Biochemist: Which surface of the target does this antibody Fv cover? The target is an ArsR/SmtB family transcription factor from Vibrio taketomensis.

Target sequence: MNEQQLAIQADFFKALAHPARLQIIMLLAEGEKCVCEINDALTLDMSVISRHLKQLQDVKVLSSERKGKNVFYKLEMTCVLNFIECSYTKQNPNVCTCGSC

Starting Fv: VH: QVQLVQSGGGVVQPGRSLKLSCLASGYLFELYSMNWVKQRPGRGLEWIGRISAITDTIHYNQDFKDRFTISRDKSKNTLYLQMNSLRPEDTAVYYCARLIGGALLDWGQGTLVTVSS VL: DIQMTQSPSTLSASVGDRVTITCKASENIYDTVSWYQQKPGKAPKLLIYGADTLHTGVPSRFSGSGSGTDFTLTISSLQPDDFATYYCGQQYHNPLTFGQGTKVEVK

The predicted pose of the binder on its target:
Amino acid sequence: MNEQQLAIQADFFKALAHPARLQIIMLLAEGEKCVCEINDALTLDMSVISRHLKQLQDVKVLSSERKGKNVFYKLEMTCVLNFIECSYTKQNPNVCTCGSC
Amino acid sequence: QVQLVQSGGGVVQPGRSLKLSCLASGYLFELYSMNWVKQRPGRGLEWIGRISAITDTIHYNQDFKDRFTISRDKSKNTLYLQMNSLRPEDTAVYYCARLIGGALLDWGQGTLVTVSS
Amino acid sequence: DIQMTQSPSTLSASVGDRVTITCKASENIYDTVSWYQQKPGKAPKLLIYGADTLHTGVPSRFSGSGSGTDFTLTISSLQPDDFATYYCGQQYHNPLTFGQGTKVEVK
Repeated sequence: MNEQQLAIQADFFKALAHPARLQIIMLLAEGEKCVCEINDALTLDMSVISRHLKQLQDVKVLSSERKGKNVFYKLEMTCVLNFIECSYTKQNPNVCTCGSC
Repeated sequence: QVQLVQSGGGVVQPGRSLKLSCLASGYLFELYSMNWVKQRPGRGLEWIGRISAITDTIHYNQDFKDRFTISRDKSKNTLYLQMNSLRPEDTAVYYCARLIGGALLDWGQGTLVTVSS
Repeated sequence: DIQMTQSPSTLSASVGDRVTITCKASENIYDTVSWYQQKPGKAPKLLIYGADTLHTGVPSRFSGSGSGTDFTLTISSLQPDDFATYYCGQQYHNPLTFGQGTKVEVK
């Protein structure tokens, strides 16, 4: 992996490094959602949510599709959930996911 | 290996209460939405409701919201269904299920509740 | 609420037959349909999600198609293990709703 490829990977991890973007990822784990549903859960300004969604989409963690008058976002890179689970388990010793403890 | 192990069913008289349990293992319980589904004998599937990941917001099917309560205990990896004022039409198998990717992927084995006088 | 209507309610078939089950939504749900298989005394099992995506470990003889309001589950060559009841379900809007089921039984 050369320097340019490492920079791409670093940009990917940088896109994950925000509490709101992690919350968006976890909300989408159950299925696709429109911006309004994400907004209702996070209680953030629509412009702020749109910026977070774009940042995650730019690194291919999410995809979007227009369905009628709404745009729906879907979690494409589901392996990100595994990273979150692993980190959370290590930082919270009272939590066990059996087989990954 | 994801497992959902259910308990708490049985035979009860009308007007009584029961609390069903669903013990989860093999995944980080609080990161996923958990659901309850009812199936009357010889009938189809009916969604009762869901407790959402992270926020623990509860969404109910209107048909159940007045008598049934969904909750979970994250420290025990256990999902609950509190069923009050039970009626004969509540006789059914009750399933817990994990919602992932827009589908109910992991299901418990089911718990039979029989309400009869 | 979004009503899901399956047909047929019961289907008699022989091993090797091509089986087709349809599911119709009362409004446009795009591709937010899943298909489940259930055997007597057992919990449902997910077969297909997103209308056409096979869940891991499901035999390739199962396929799904459709979008909007009309959806189809197809079993290309029925096997003895496939005699069961099949349900479609929508996850587009709460409450989640299911079709009434299609029982596939031996002819």

Structural biologist: VH covers two helices, one bearing target Met26, Ala29 and Glu30, the other Glu85 and Tyr88, and reaches the tail at Thr97 and Cys98. VL sits by target Lys67 and Gly68, where a strand meets a loop. Numbering is sequential along each chain, with no antibody scheme. All structures and changes in binding here are predictions, not measurements.

Biochemist: Each round is compared with the parent, the best design so far. What does VH G102S do?

Structural biologist: Computed binding goes down sharply. Gly102, in CDR-H3, makes a backbone-to-backbone hydrogen bond with target Glu30. With serine, the complex cannot be modelled reliably, so the cause is unclear.

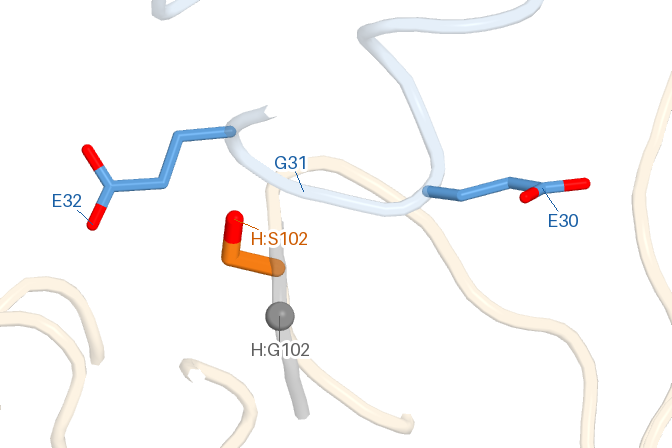
VH G102S near target Glu30, Gly31 and Glu32, with the old residue in gray, the new in orange and the target in blue. Dashes in these pictures mark polar contacts in a single prediction; the text follows the consensus of the predictions, so the two can differ.

Biochemist: And VH G101N together with G102N?

Structural biologist: Computed binding is essentially unchanged, so the parent stays. Position 101 keeps its backbone hydrogen bonds to target Ala29 and Glu30, and 102 keeps its own to Glu30. Asn102 also meets target Gly31, and VH Ile54 reaches target Gln23. Since asparagine fits here, size alone seems not to explain the serine result.

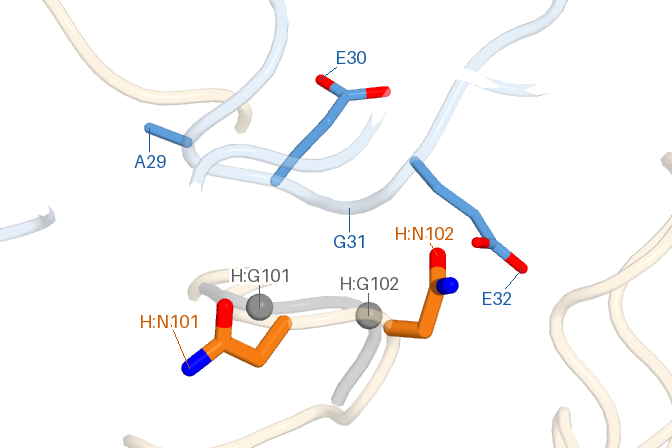
VH G101N and G102N beside target Ala29, Glu30 and Gly31.

Biochemist: What about VH Y32W?

Structural biologist: It is computed to be unfavorable. Tyr32, in CDR-H1, lies against target Glu85 and hydrogen-bonds to it. Tryptophan gives no dependable structure, but its bulkier ring probably cannot place a donor where the hydroxyl was.

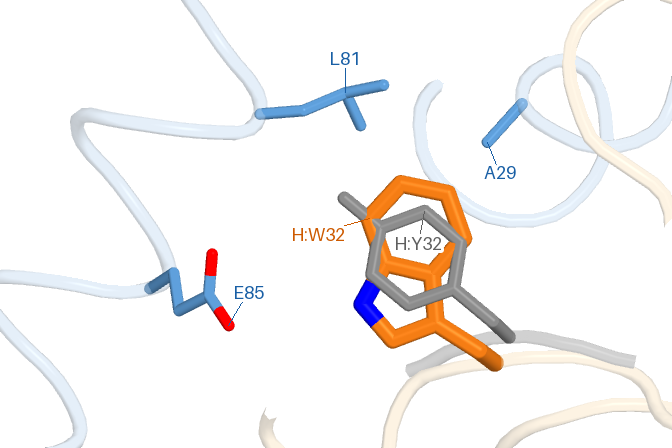
VH Y32W with target Ala29, Leu81 and Glu85.

Biochemist: How does VL Y30H fare?

Structural biologist: Computed binding goes down. Tyr30, in CDR-L1, rests on target Lys67 and hydrogen-bonds to the backbone of Gly68. Histidine's placement is uncertain; its smaller ring may cover less of the lysine.

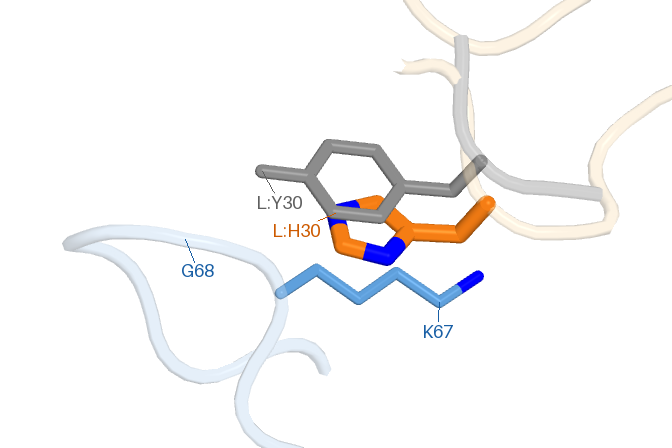
VL Y30H next to target Lys67 and Gly68.

Biochemist: And VL Y92L?

Structural biologist: Computed binding holds about level, and the edit is not kept. Either side chain at this CDR-L3 position only grazes target Phe72, so little seems to depend on it. A new contact between VH Ile54 and target Leu27 brings no evident benefit.

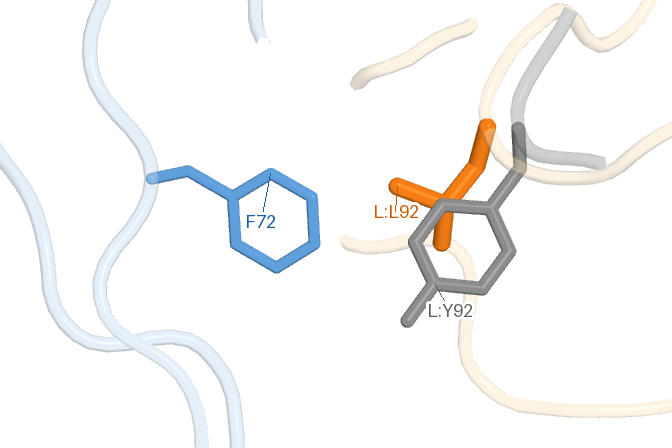
VL Y92L near target Phe72.

Biochemist: What happens with VH L28G plus S33G?

Structural biologist: The pair is computed to be unfavorable. In the parent's CDR-H1, Leu28 nestles against target Glu85, Tyr88 and Thr97, while Ser33 touches and hydrogen-bonds to target Glu30. Glycines remove both side chains and may loosen the loop, but no trustworthy structure emerges, and neither edit can be blamed alone.

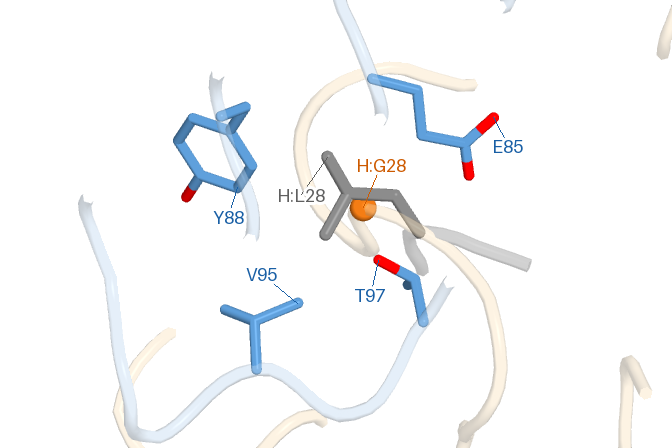
VH L28G among target Glu85, Tyr88 and Thr97.

Biochemist: What does VL Y30L do?

Structural biologist: Computed binding goes down steeply, leaving the geometry uncertain. Tyrosine offers target Lys67 a flat aromatic face, which suits lysine's long chain and positive charge. Leucine lacks both that face and the hydroxyl, so hydrophobicity alone appears insufficient.

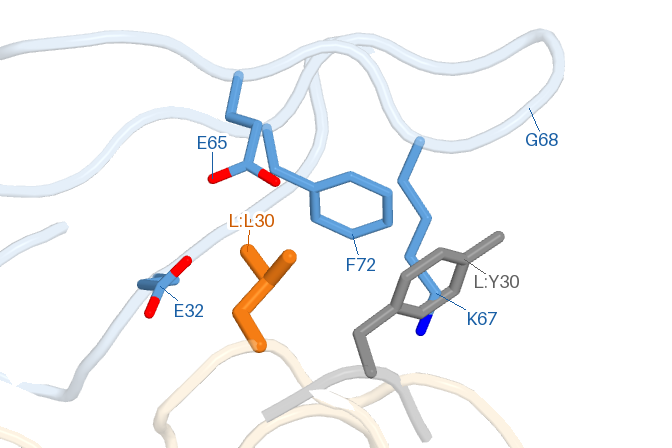
VL Y30L with target Lys67, Gly68 and Phe72.

Biochemist: And VH Y32F?

Structural biologist: That is computed to be strongly unfavorable. There is no reliable structure to inspect, but phenylalanine lacks only the hydroxyl. Together with the tryptophan result, this suggests that a well-placed hydrogen bond to target Glu85 matters.

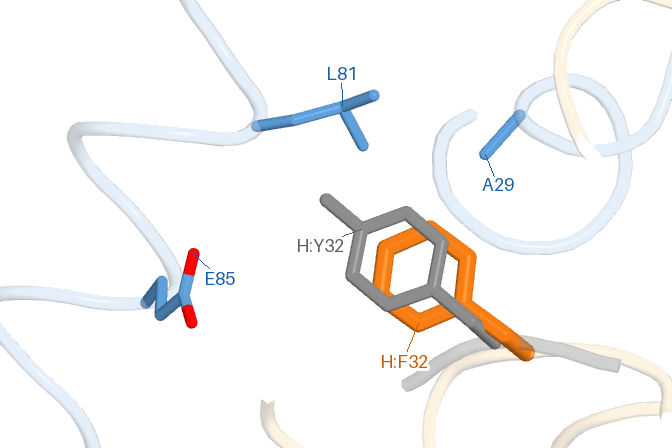
VH Y32F facing target Leu81 and Glu85.

Biochemist: How about VH L28E?

Structural biologist: Computed binding goes down a long way. Leucine gives target Glu85, Tyr88 and Thr97 a nonpolar surface to lean on. Glutamate cannot be placed with confidence, but it would bring a negative charge beside Glu85, and repulsion is a plausible cause.

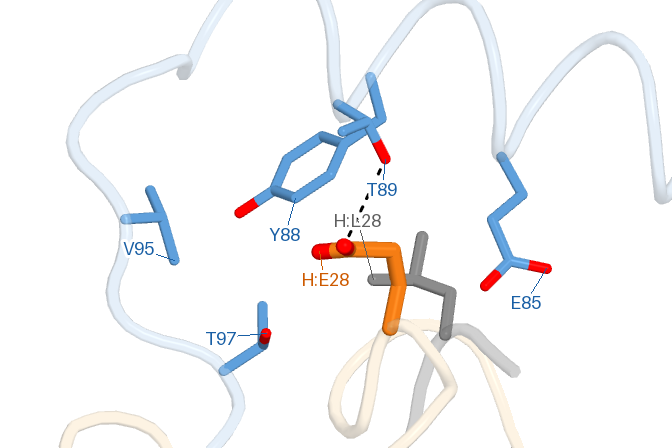
VH L28E near target Glu85, Tyr88 and Thr97.

Biochemist: What comes of VH G101L with G102N?

Structural biologist: Computed binding goes up, and this becomes the parent. The backbone hydrogen bonds to target Ala29 and Glu30 survive, Leu101 reaches target Thr78, and Asn102 meets target Gly31. Framework residues VH Leu23 and Asn77 also settle against target Gly99. The earlier asparagine pair differs only at 101, which points to leucine, probably through its nonpolar contact with Thr78. Whether Asn102 helps is unresolved.

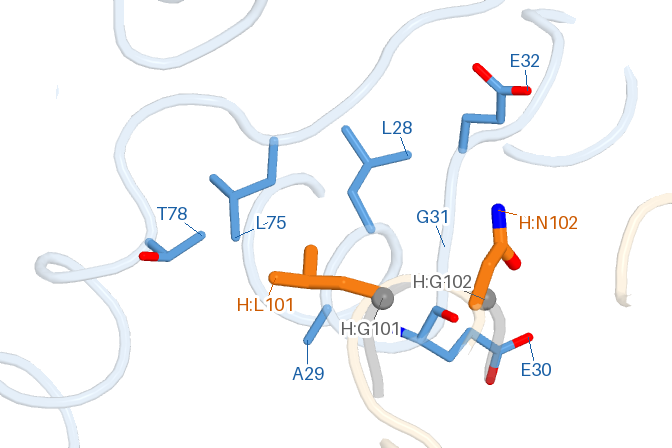
VH G101L and G102N with target Ala29, Glu30, Gly31 and Thr78.

Biochemist: And VL Y30W?

Structural biologist: It is computed to be favorable and is carried forward. Tryptophan lies against target Lys67 and Gly68, without tyrosine's hydrogen bond. A salt bridge from VH Arg50 to target Glu30 also drops out. I infer that broad aromatic coverage counts for more here than the hydroxyl, which fits histidine and leucine too.

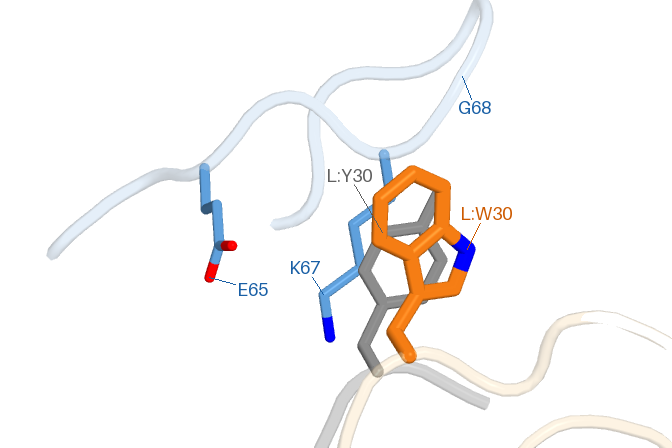
VL Y30W beside target Lys67 and Gly68.

Biochemist: What does VH I54V change?

Structural biologist: Computed binding goes up, so valine joins the parent. Both residues at this CDR-H2 position contact the hydrophobic Met26 and Leu27 of the target. VH Ser52 gains a hydrogen bond to target Glu30, while VL Trp30 loses touch with target Gly68. The shorter side chain may let the loop settle better, though its own contacts do not explain the gain.

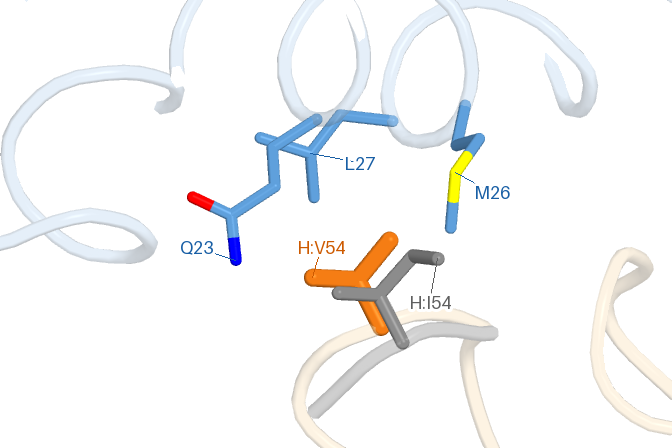
VH I54V with target Gln23, Met26 and Leu27.

Biochemist: And VH V54T combined with VL T32D?

Structural biologist: The combination is computed to be very unfavorable. Thr54 leaves target Met26 and Leu27 and only brushes Gln23. VL Thr32 is at the fringe of target Glu32 and Lys67, whereas aspartate puts a like charge close to Glu32. Hydrogen bonds from VH Ser52 to target Glu30 and from VH Leu28 to target Glu85 disappear, though VH Asn102 regains contact with target Gly31. Lost hydrophobic contact and repulsion could both contribute.

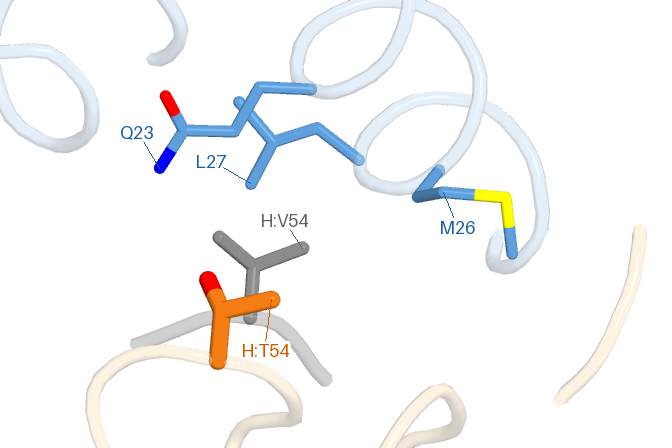
VH V54T near target Gln23, Met26 and Leu27.

Biochemist: What about VH I100Y?

Structural biologist: Computed binding hardly moves, and the parent stands. Ile100, in CDR-H3, only skims target Ala29 and Glu30. Tyrosine sits against target Ala29 and Leu81, and VH Asn102 meets target Gly31. The contacts leave open why this brings no gain.

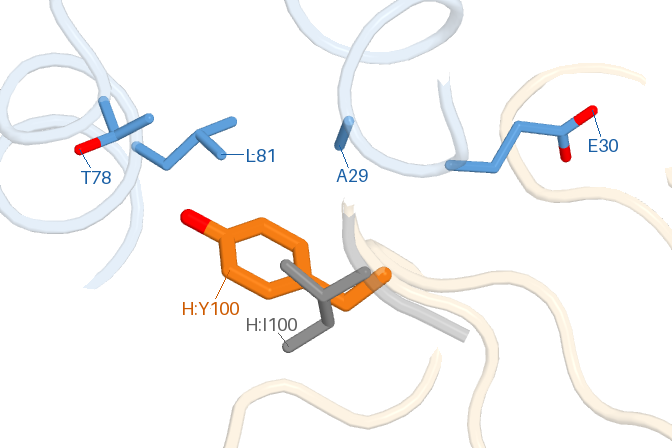
VH I100Y with target Ala29, Glu30 and Leu81.

Biochemist: How do VH S52Q and T57K fare together?

Structural biologist: They are computed to be favorable, and both enter the parent. In CDR-H2, Gln52 hydrogen-bonds to target Glu30 just as serine does, and neither residue at 57 holds a lasting target contact. Glutamine's reach might improve the bond, or lysine's charge might suit the acidic surface, but the contacts do not settle it, and neither edit is tested alone.

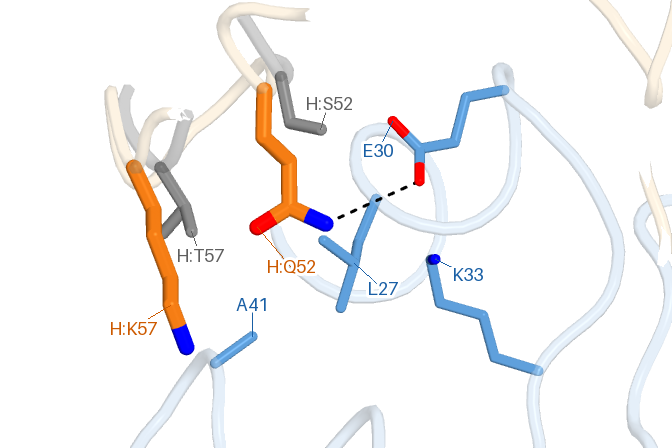
VH S52Q and T57K with target Leu27, Glu30, Lys33 and Ala41.

Biochemist: And VH L105D?

Structural biologist: It is computed to be about neutral and is left out. Neither leucine nor aspartate at this CDR-H3 position engages the target consistently, which probably explains the indifference.

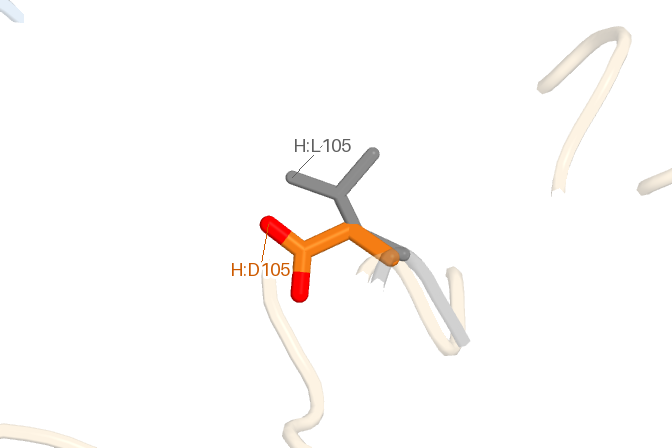
VH L105D, with no target residue close enough to draw.

Biochemist: What does VL W30Q do?

Structural biologist: Computed binding goes down markedly, so tryptophan stays. Glutamine still touches target Lys67, while VH Asn77 loses its contact with target Gly99. Merely reaching the lysine seems inadequate without a large aromatic ring.

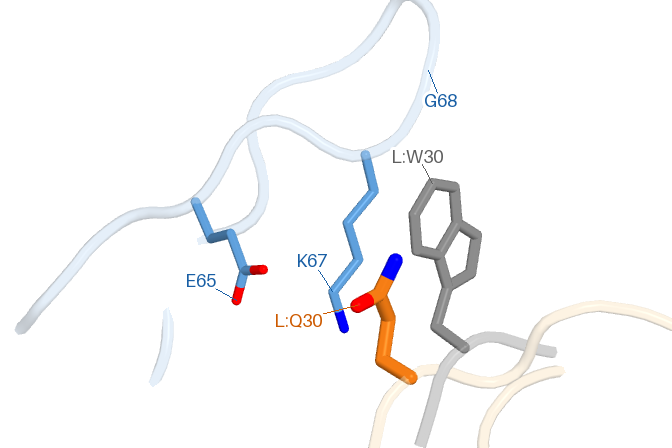
VL W30Q alongside target Lys67 and Gly68.

Biochemist: Which design is best overall?

Structural biologist: The one carrying VH S52Q, I54V, T57K, G101L and G102N with VL Y30W. Its computed binding is far above the start's, with moderate confidence in the interface.

Final Fv: VH: QVQLVQSGGGVVQPGRSLKLSCLASGYLFELYSMNWVKQRPGRGLEWIGRIQAVTDKIHYNQDFKDRFTISRDKSKNTLYLQMNSLRPEDTAVYYCARLILNALLDWGQGTLVTVSS VL: DIQMTQSPSTLSASVGDRVTITCKASENIWDTVSWYQQKPGKAPKLLIYGADTLHTGVPSRFSGSGSGTDFTLTISSLQPDDFATYYCGQQYHNPLTFGQGTKVEVK

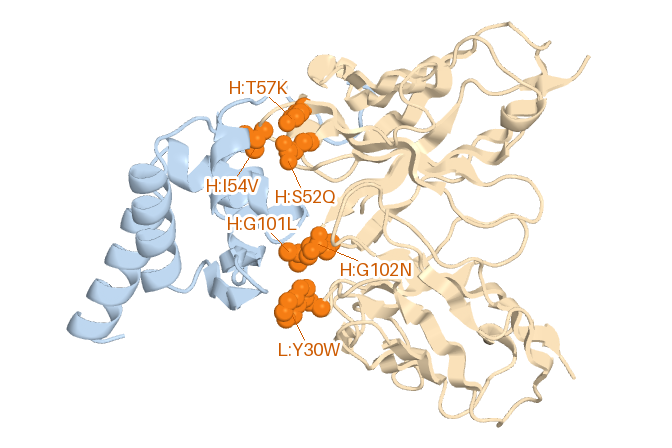
The whole final complex, with the target pale blue, the binder pale orange and side chains that differ from the start as orange spheres.

Biochemist: So what does this target want from a binder?

Structural biologist: The predictions favor surrounding target Glu30 with polar partners: VH Ser33 and Gln52, the Arg50 salt bridge, present again in the final model, and the backbone of VH 101 and 102. They favor tyrosine at VH 32 to hydrogen-bond with target Glu85, and a large aromatic, best of all tryptophan, at VL 30 against target Lys67, which also pairs with VL Asp31. Nonpolar side chains suit three VH positions: Leu28 against target Tyr88, Val54 against target Met26 and Leu101 against target Thr78.

They disfavor serine at VH 102, phenylalanine or tryptophan at VH 32, smaller or nonaromatic residues at VL 30, and glutamate at VH 28. A polar VH 54 and an acidic VL 32 are also suspect, though only tested together. The edits at VL 92, VH 100 and VH 105 make little predicted difference.